The target is a bacterial 1,4-dihydroxy-2-naphthoyl-CoA hydrolase.

Target sequence: MGLQETIGIEIVSVEKGKAVVQLEVTEKVHQPFGYLHGGVSVVLAEHAASIGAAKSIEPDEIVFGLEINANHLASKQAGLVTATAEAIHIGKSTQVWEIKITDETEKLLCISRCTIAVKKKRK

Starting nanobody, numbered sequentially along the chain: QVQLQESGGGLVQPGGSLRLSCAASGFTSSDSYMSWVRQAPGEGREWVSSINLKSGRIYYADSVKGRFTIARDNVKNTLYLLMDSLKSDDTAVYYCARRGKNRDGEYRTYWGQGTQVTVSS

Predicted structure:
């Protein structure tokens, strides 16, 4: 069981250049004061970018995260958050994705950029 | 093509109760949740409650927990907000909202027109 199942990341849609995922904000993803942990937002953002990136590679390739940054702009105690990842750049060896995490009112909670490396699978 | 229509608002005294309804059409079963959101005069939008349409899980903002109940009728495709123990702070326009894809593939929130709830002291 991977991290996404453990914290409850659900995939809403995945297509070339765009991915949307959601997370239920419960106690298991809270920081000590009862708000969504900023690190969990980064996990959600990287997951969205990674599954989106995988749609733009060849069958003999694999993607993995190279760098991610994030700015946390507002808090969330409970309910649902949505991460929308959109490709900025899709190259042969790297991709760059922007991820916006919003609440149910479309309020921006986190803005993130993720760099994805593309490599050949090992046999 | 997505339509949300709220009803059931009105004027009520503190401590009173109301039931809001949101009739939904044009959505597919793959959409993940519906929400109630409110906006008081001169303020930003405030999330009230959500229901995950697949799992049935329900969430409330702390400000309404224990007083409001979200419910759904899948046959009628209708979302409800049962509001009890109303306070003056609950005065707002109440919106039904749902996230989904439009025809261009953009994932966005769709809103109803809103229904006014006024709790007068």
């Amino acid at each position: 069981m991977g991290l996404q199942e453990t914290i409850g990341i659900e995939i809403v849609s995945v297509e070339k250049g765009k991915a949307v995922v959601q997370l239920e904000v419960t106690e298991k993803v809270h920081q000590p004061f009862g708000y969504l942990h900023g690190g969990v937002s980064v996990v959600l953002a990287e997951h969205a970018a990674s599954i989106g990136a995988a749609k733009s590679i060849e069958p003999d390739e694999i993607v993995f995260g190279l760098e991610i940054n994030a700015n946390h702009l507002a808090s969330k105690q409970a309910g649902l958050v949505t991460a929308t990842a959109e490709a900025i750049h899709i190259g042969k060896s790297t991709q760059v994705w922007e991820i916006k995490i919003t609440d149910e009112t479309e309020k921006l909670l986190c803005i993130s950029r993720c760099t994805i490396a593309v490599k050949k699978k090992r046999k | 093509q997505v339509q949300l229509q709220e009803s059931g608002g009105g004027l009520v005294q503190p401590g009173g109760s109301l039931r809001l309804s949101c009739a939904a059409s044009g959505f597919t079963s793959s959409d993940s949740y519906m929400s109630w959101v409110r906006q008081a005069p001169g303020e930003g939008r405030e999330w009230v409650s959500s229901i995950n349409l697949k799992s049935g899980r329900i969430y409330y903002a702390d400000s309404v927990k224990g007083r409001f109940t979200i419910a759904r009728d899948n046959v009628k495709n209708t979302l409800y907000l049962l509001m009890d123990s109303l306070k003056s702070d609950d005065t707002a326009v109440y919106y039904c909202a749902r996230r989904g894809k439009n025809r261009d593939g953009e994932y966005r929130t769709y809103w109803g027109q809103g229904t006014q709830v006024t709790v007068s002291s």

All the structures and outcomes we discuss come from computation, not from experiment.

We begin with Y59R, made on the starting nanobody, which is our template until something beats it. The binder's Tyr59, in CDR2, hydrogen-bonds to target Glu24 and rests against it and Gly79. The short version for Y59R: worse predicted binding. The model finds no convincing placement for this variant. Arginine near a glutamate sounds attractive, but a flexible, charged chain may sit poorly where the ring lay.

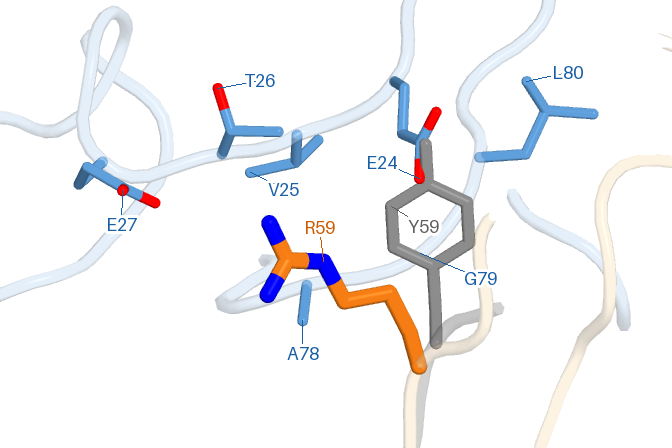
Y59R, with the old side chain in gray, the new one in orange, and target residues including Glu24 and Gly79 in blue. Dashes in these pictures mark polar contacts in a single prediction; some don't hold up in repeat predictions, and the text doesn't count them.

Next is Y33L/G105E. Tyr33, in CDR1, lies against target Leu80 and Glu104, while Gly105, in CDR3, has no lasting contact. Taken as a pair, the edits appear binding-neutral in the prediction, so we keep the template. Leu33 holds Leu80 but loses Glu104, and Glu105 finds no partner. The binder shifts: its Arg57 gains a salt bridge to target Glu10, and its Ser50 loses a hydrogen bond to Glu104. Gains and losses may cancel.

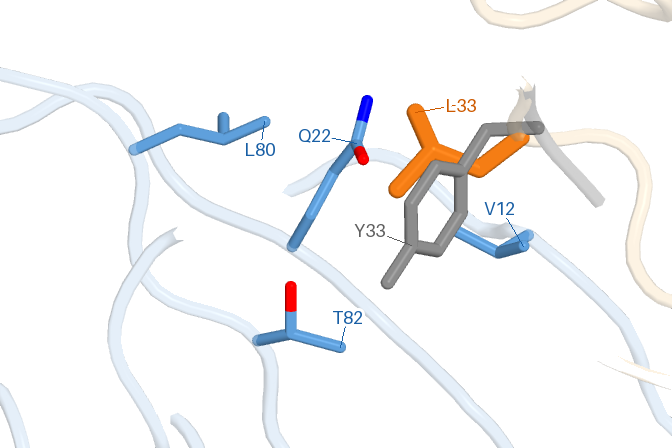
Y33L near target Gln22 and Leu80, with the old binder laid onto the new pose.

Y33K replaces that same ring, the one touching target Leu80 and Glu104, with lysine. Carrying Y33K, the binder is predicted to bind less well than the template, and its position becomes uncertain. Since leucine is tolerated, this spot may prefer a nonpolar surface to a charge.

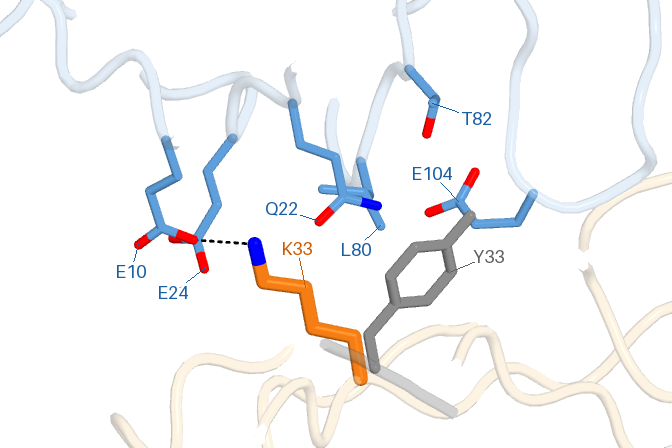
Y33K beside target Glu24, Leu80 and Glu104.

Now consider I58L/R99L/E106D. Arg99, in CDR3, leans on target Thr82 and hydrogen-bonds to Thr102. The binder's Ile58, in CDR2, and Glu106, in CDR3, make no stable contact. Per the model, these edits probably leave recognition of the target intact, and the template stays. Leu99 only grazes target Gln22, while binder Tyr107 gains contact with Ser13 and loses its hydrogen bond to Gln22. The arginine's contacts seem dispensable.

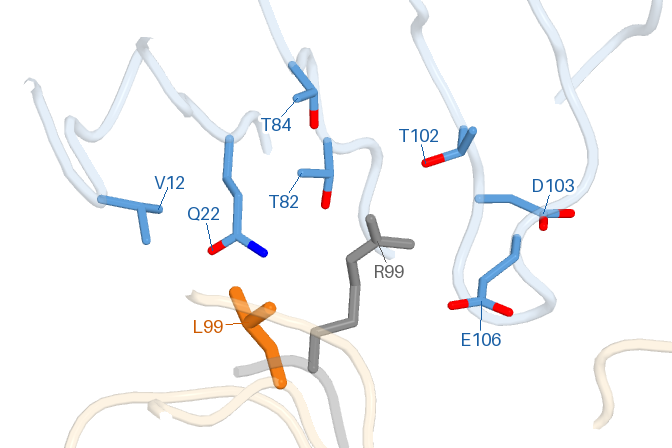
R99L among target Gln22, Thr82 and Thr102.

Y59K/R99L/K101L changes the tyrosine on target Glu24 and Gly79, the arginine on Thr82 and Thr102, and CDR3's Lys101, which brushes target Ser13. The short version for this trio: weaker predicted binding. No reliable complex emerges. A positive charge at 59 is again a suspect, though we cannot separate the edits.

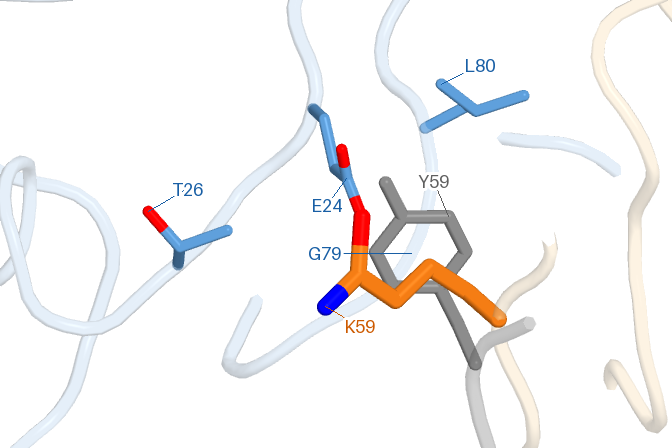
Y59K near target Glu24, Thr26 and Gly79.

Y59G removes the side chain that meets target Glu24 and Gly79 altogether. Taken on its own, Y59G appears to leave predicted binding about the same, and it is not kept. Gly59 has no lasting contact, but binder Tyr33 now hydrogen-bonds to Glu24, perhaps compensating. So the trouble with Y59R is probably what arginine adds, more than the loss of tyrosine.

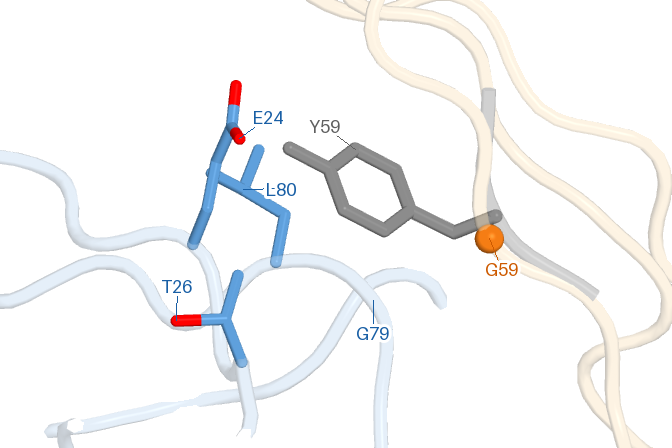
Y59G beside target Glu24, Gly79 and Leu80.

S50Y/Y59K/T109H replaces Tyr59 again, along with CDR2's Ser50, which hydrogen-bonds to target Glu104, and CDR3's Thr109, which hydrogen-bonds to target Glu106. Carrying these edits, the binder has poorer predicted binding than the template. It cannot be placed with confidence. Crowding at 50 or charge at 59 could be responsible, but neither is isolated here.

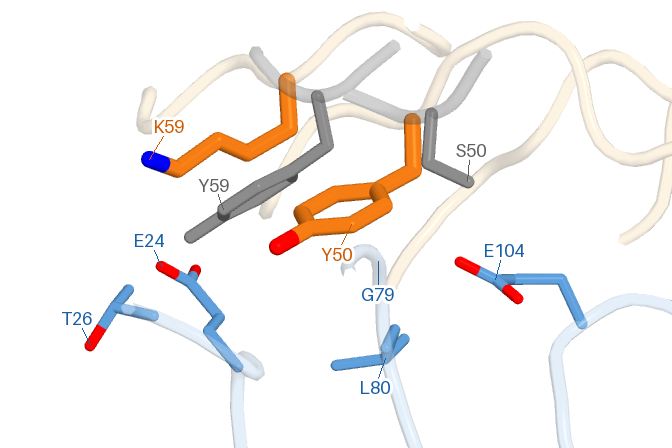
S50Y/Y59K with target Glu24, Leu80 and Glu104.

R99G strips away the CDR3 side chain that touches target Thr82 and Thr102. Per the model, R99G probably enhances recognition of the target greatly, and this variant becomes the template. Gly99 itself has no steady partner, and the gains lie elsewhere. Binder Tyr33 hydrogen-bonds to target Glu24, framework Arg45 forms a salt bridge with target Glu106, and the binder's own Glu106 forms one with target Lys18. Binder Thr109 gives up a hydrogen bond. Replacing arginine with glycine may let the loop and its neighbors settle more favorably.

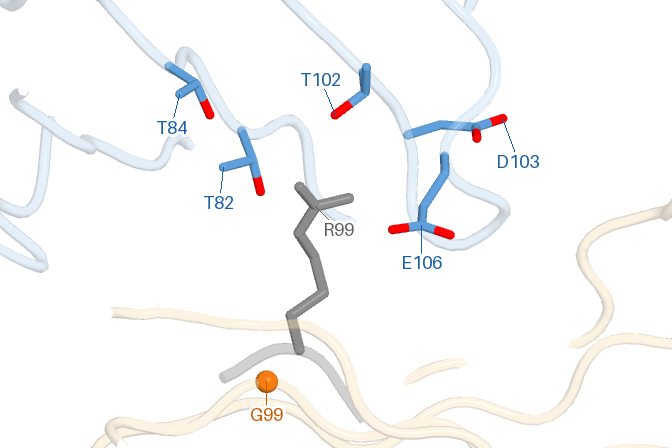
R99G near target Thr82, Thr102 and Glu106.

E106T changes the binder glutamate that now pairs with target Lys18. The short version for E106T: binding is expected to be worse. Thr106 hardly reaches the lysine. It is shorter and uncharged, which suggests that the salt bridge is worth having.

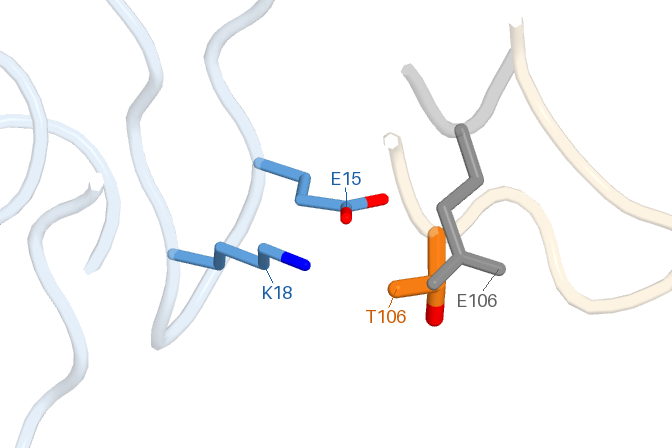
E106T opposite target Glu15 and Lys18.

K101A trims Lys101, which in this template hydrogen-bonds to the backbone of target Val12. Taken on its own, K101A appears to disfavor binding strongly in the model. Ala101 makes no stable contact, binder Tyr59 loses target Thr26, and framework Trp111 loses a hydrogen bond to target Glu106. A long, positive side chain here may anchor CDR3 and steady the wider interface.

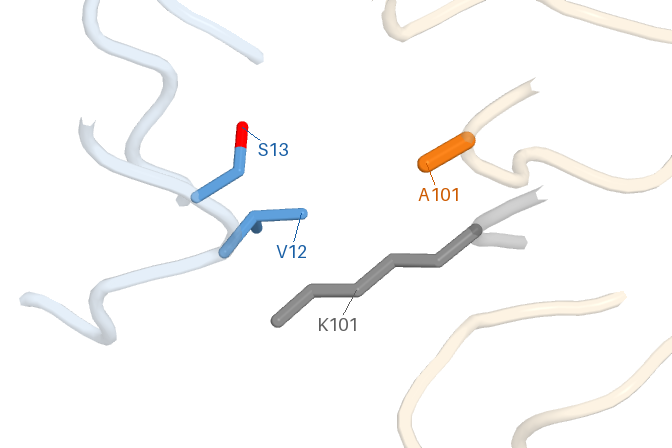
K101A beside target Val12 and Ser13.

Now take S50V/R57K/Y107T. Ser50 hydrogen-bonds to target Glu104, and CDR2's Arg57 forms a salt bridge with Glu24. CDR3's Tyr107 covers target Val12 and Val20 and hydrogen-bonds to Gln22. Carrying these edits, the binder is expected to bind far less well than the template. There is no dependable structure to inspect. Valine lacks serine's hydroxyl and threonine lacks tyrosine's reach, so several losses may add up.

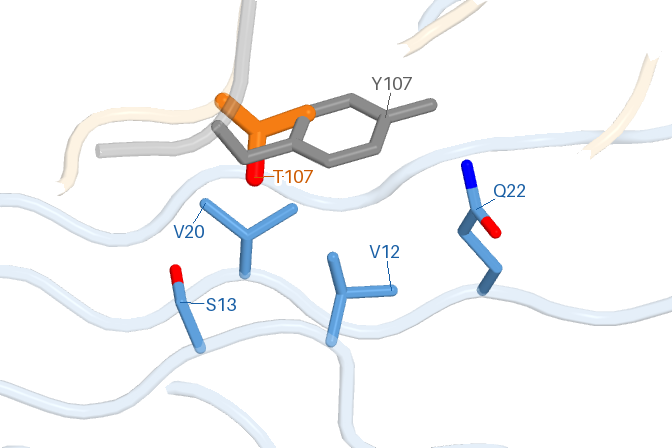
Y107T near target Val12, Val20 and Gln22, with the variant laid onto the template's pose.

S35Y/K101M alters CDR1's Ser35, which sits against target Glu104, and the lysine bonded to the backbone of target Val12. Per the model, the pair probably impairs recognition severely. The binding geometry is left unresolved. Methionine cannot donate lysine's hydrogen bond, and tyrosine may be too large at 35; either could matter.

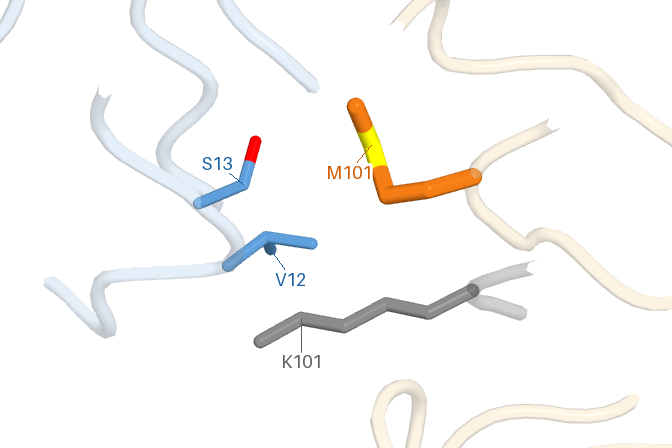
K101M with target Val12 and Ser13.

In D31S/G99F/K101R, two of the old residues, CDR1's Asp31 and CDR3's Gly99, have no steady partner, while Lys101 holds the backbone of target Val12. The short version for this set: better predicted binding, and it becomes the template. Ser31 hydrogen-bonds to target Gln22, Phe99 lies on Val20 and Thr82, and Arg101 forms a salt bridge with Glu15. Binder Tyr107 trades its Gln22 hydrogen bond for contact with Ser13. Any of the edits might contribute, and we learn that position 99 need not be small.

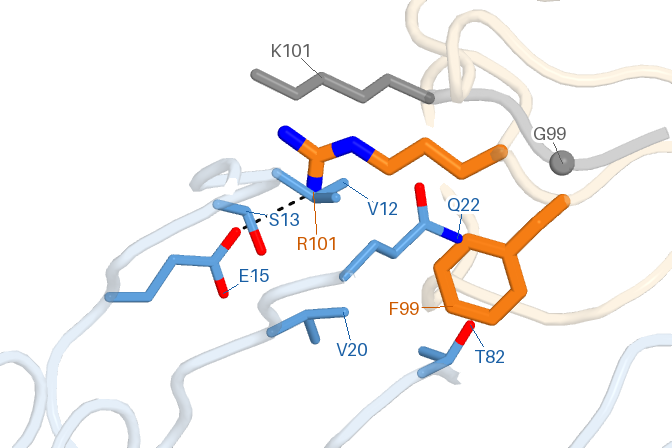
G99F/K101R among target Glu15, Val20 and Thr82.

N52Y enlarges CDR2's Asn52, which hydrogen-bonds to target Glu24. Taken on its own, N52Y appears to weaken predicted binding greatly. Tyr52 does make contacts, hydrogen-bonding to target Glu10 and touching Leu80. But both it and binder Tyr33 let go of Glu24, so the ring may disrupt a polar network worth more than its new contacts.

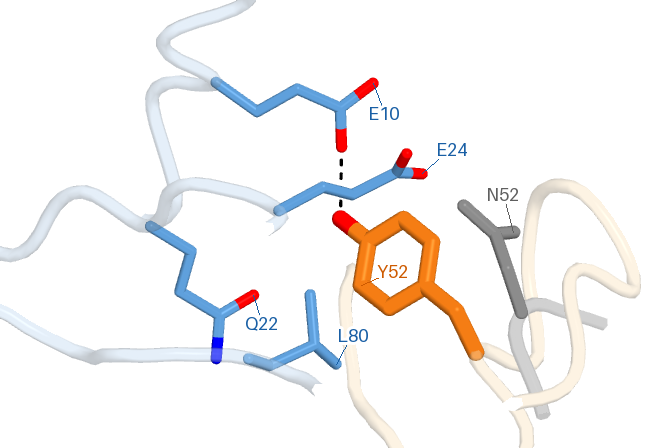
N52Y near target Glu10, Glu24 and Leu80.

Y59F/N102D removes the hydroxyl from Tyr59, which hydrogen-bonds to target Glu24 and also touches Thr26, Ala78 and Gly79. It also changes CDR3's Asn102, which has no stable contact. Carrying both edits, the binder has better predicted binding than the template, and we keep them. Phe59 loses the hydrogen bond, retains the packing and adds target Leu80, while Asp102 finds no partner. A more hydrophobic ring may suit this patch, though neither edit is tested alone.

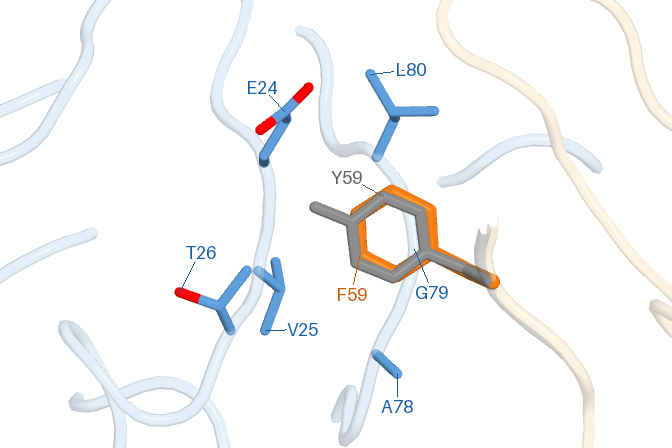
Y59F beside target Glu24, Thr26, Ala78, Gly79 and Leu80.

That variant is the best overall. It carries D31S/Y59F/R99F/K101R/N102D relative to the start, has a confidently modelled interface, and is predicted to bind far better than the starting nanobody.

Final sequence: QVQLQESGGGLVQPGGSLRLSCAASGFTSSSSYMSWVRQAPGEGREWVSSINLKSGRIFYADSVKGRFTIARDNVKNTLYLLMDSLKSDDTAVYYCARFGRDRDGEYRTYWGQGTQVTVSS

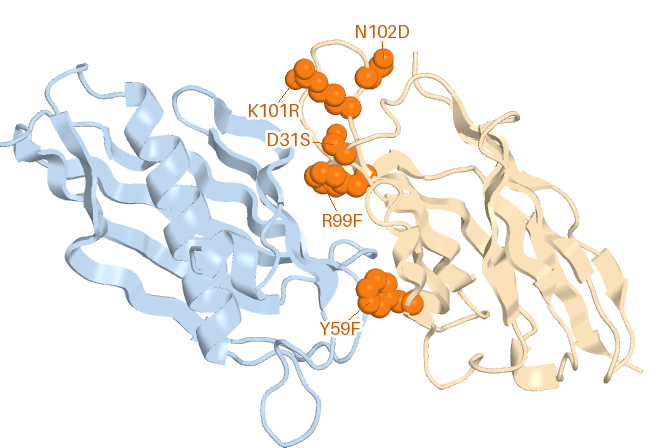
The whole final complex, with the target in pale blue, the binder in pale orange, and side chains that differ from the start as orange spheres.

So what does this target want? The predictions favor uncharged rings at binder positions 33 and 59, around target Leu80, although neither ring seems indispensable. They favor small polar residues facing the nearby glutamates: Ser35 and Ser50 at target Glu104, and Asn52 and Ser55 at Glu24. The framework takes part too, with Trp47 on target Ala78, Gly79 and Glu104, and Val37 and Trp111 on Thr105, though no variant tests these.

In CDR3, the predictions favor glycine or, with its accompanying edits, phenylalanine at 99. They also favor a long, positive side chain at 101, reaching toward target Val12 or Glu15, and a glutamate at 106 for target Lys18. The best design keeps Tyr107 over target Val12 as well.

They argue against positive charge at 33 or 59, however acidic the neighborhood looks, against nonpolar residues at 101, and against a bulky ring at 52 and possibly at 35 and 50.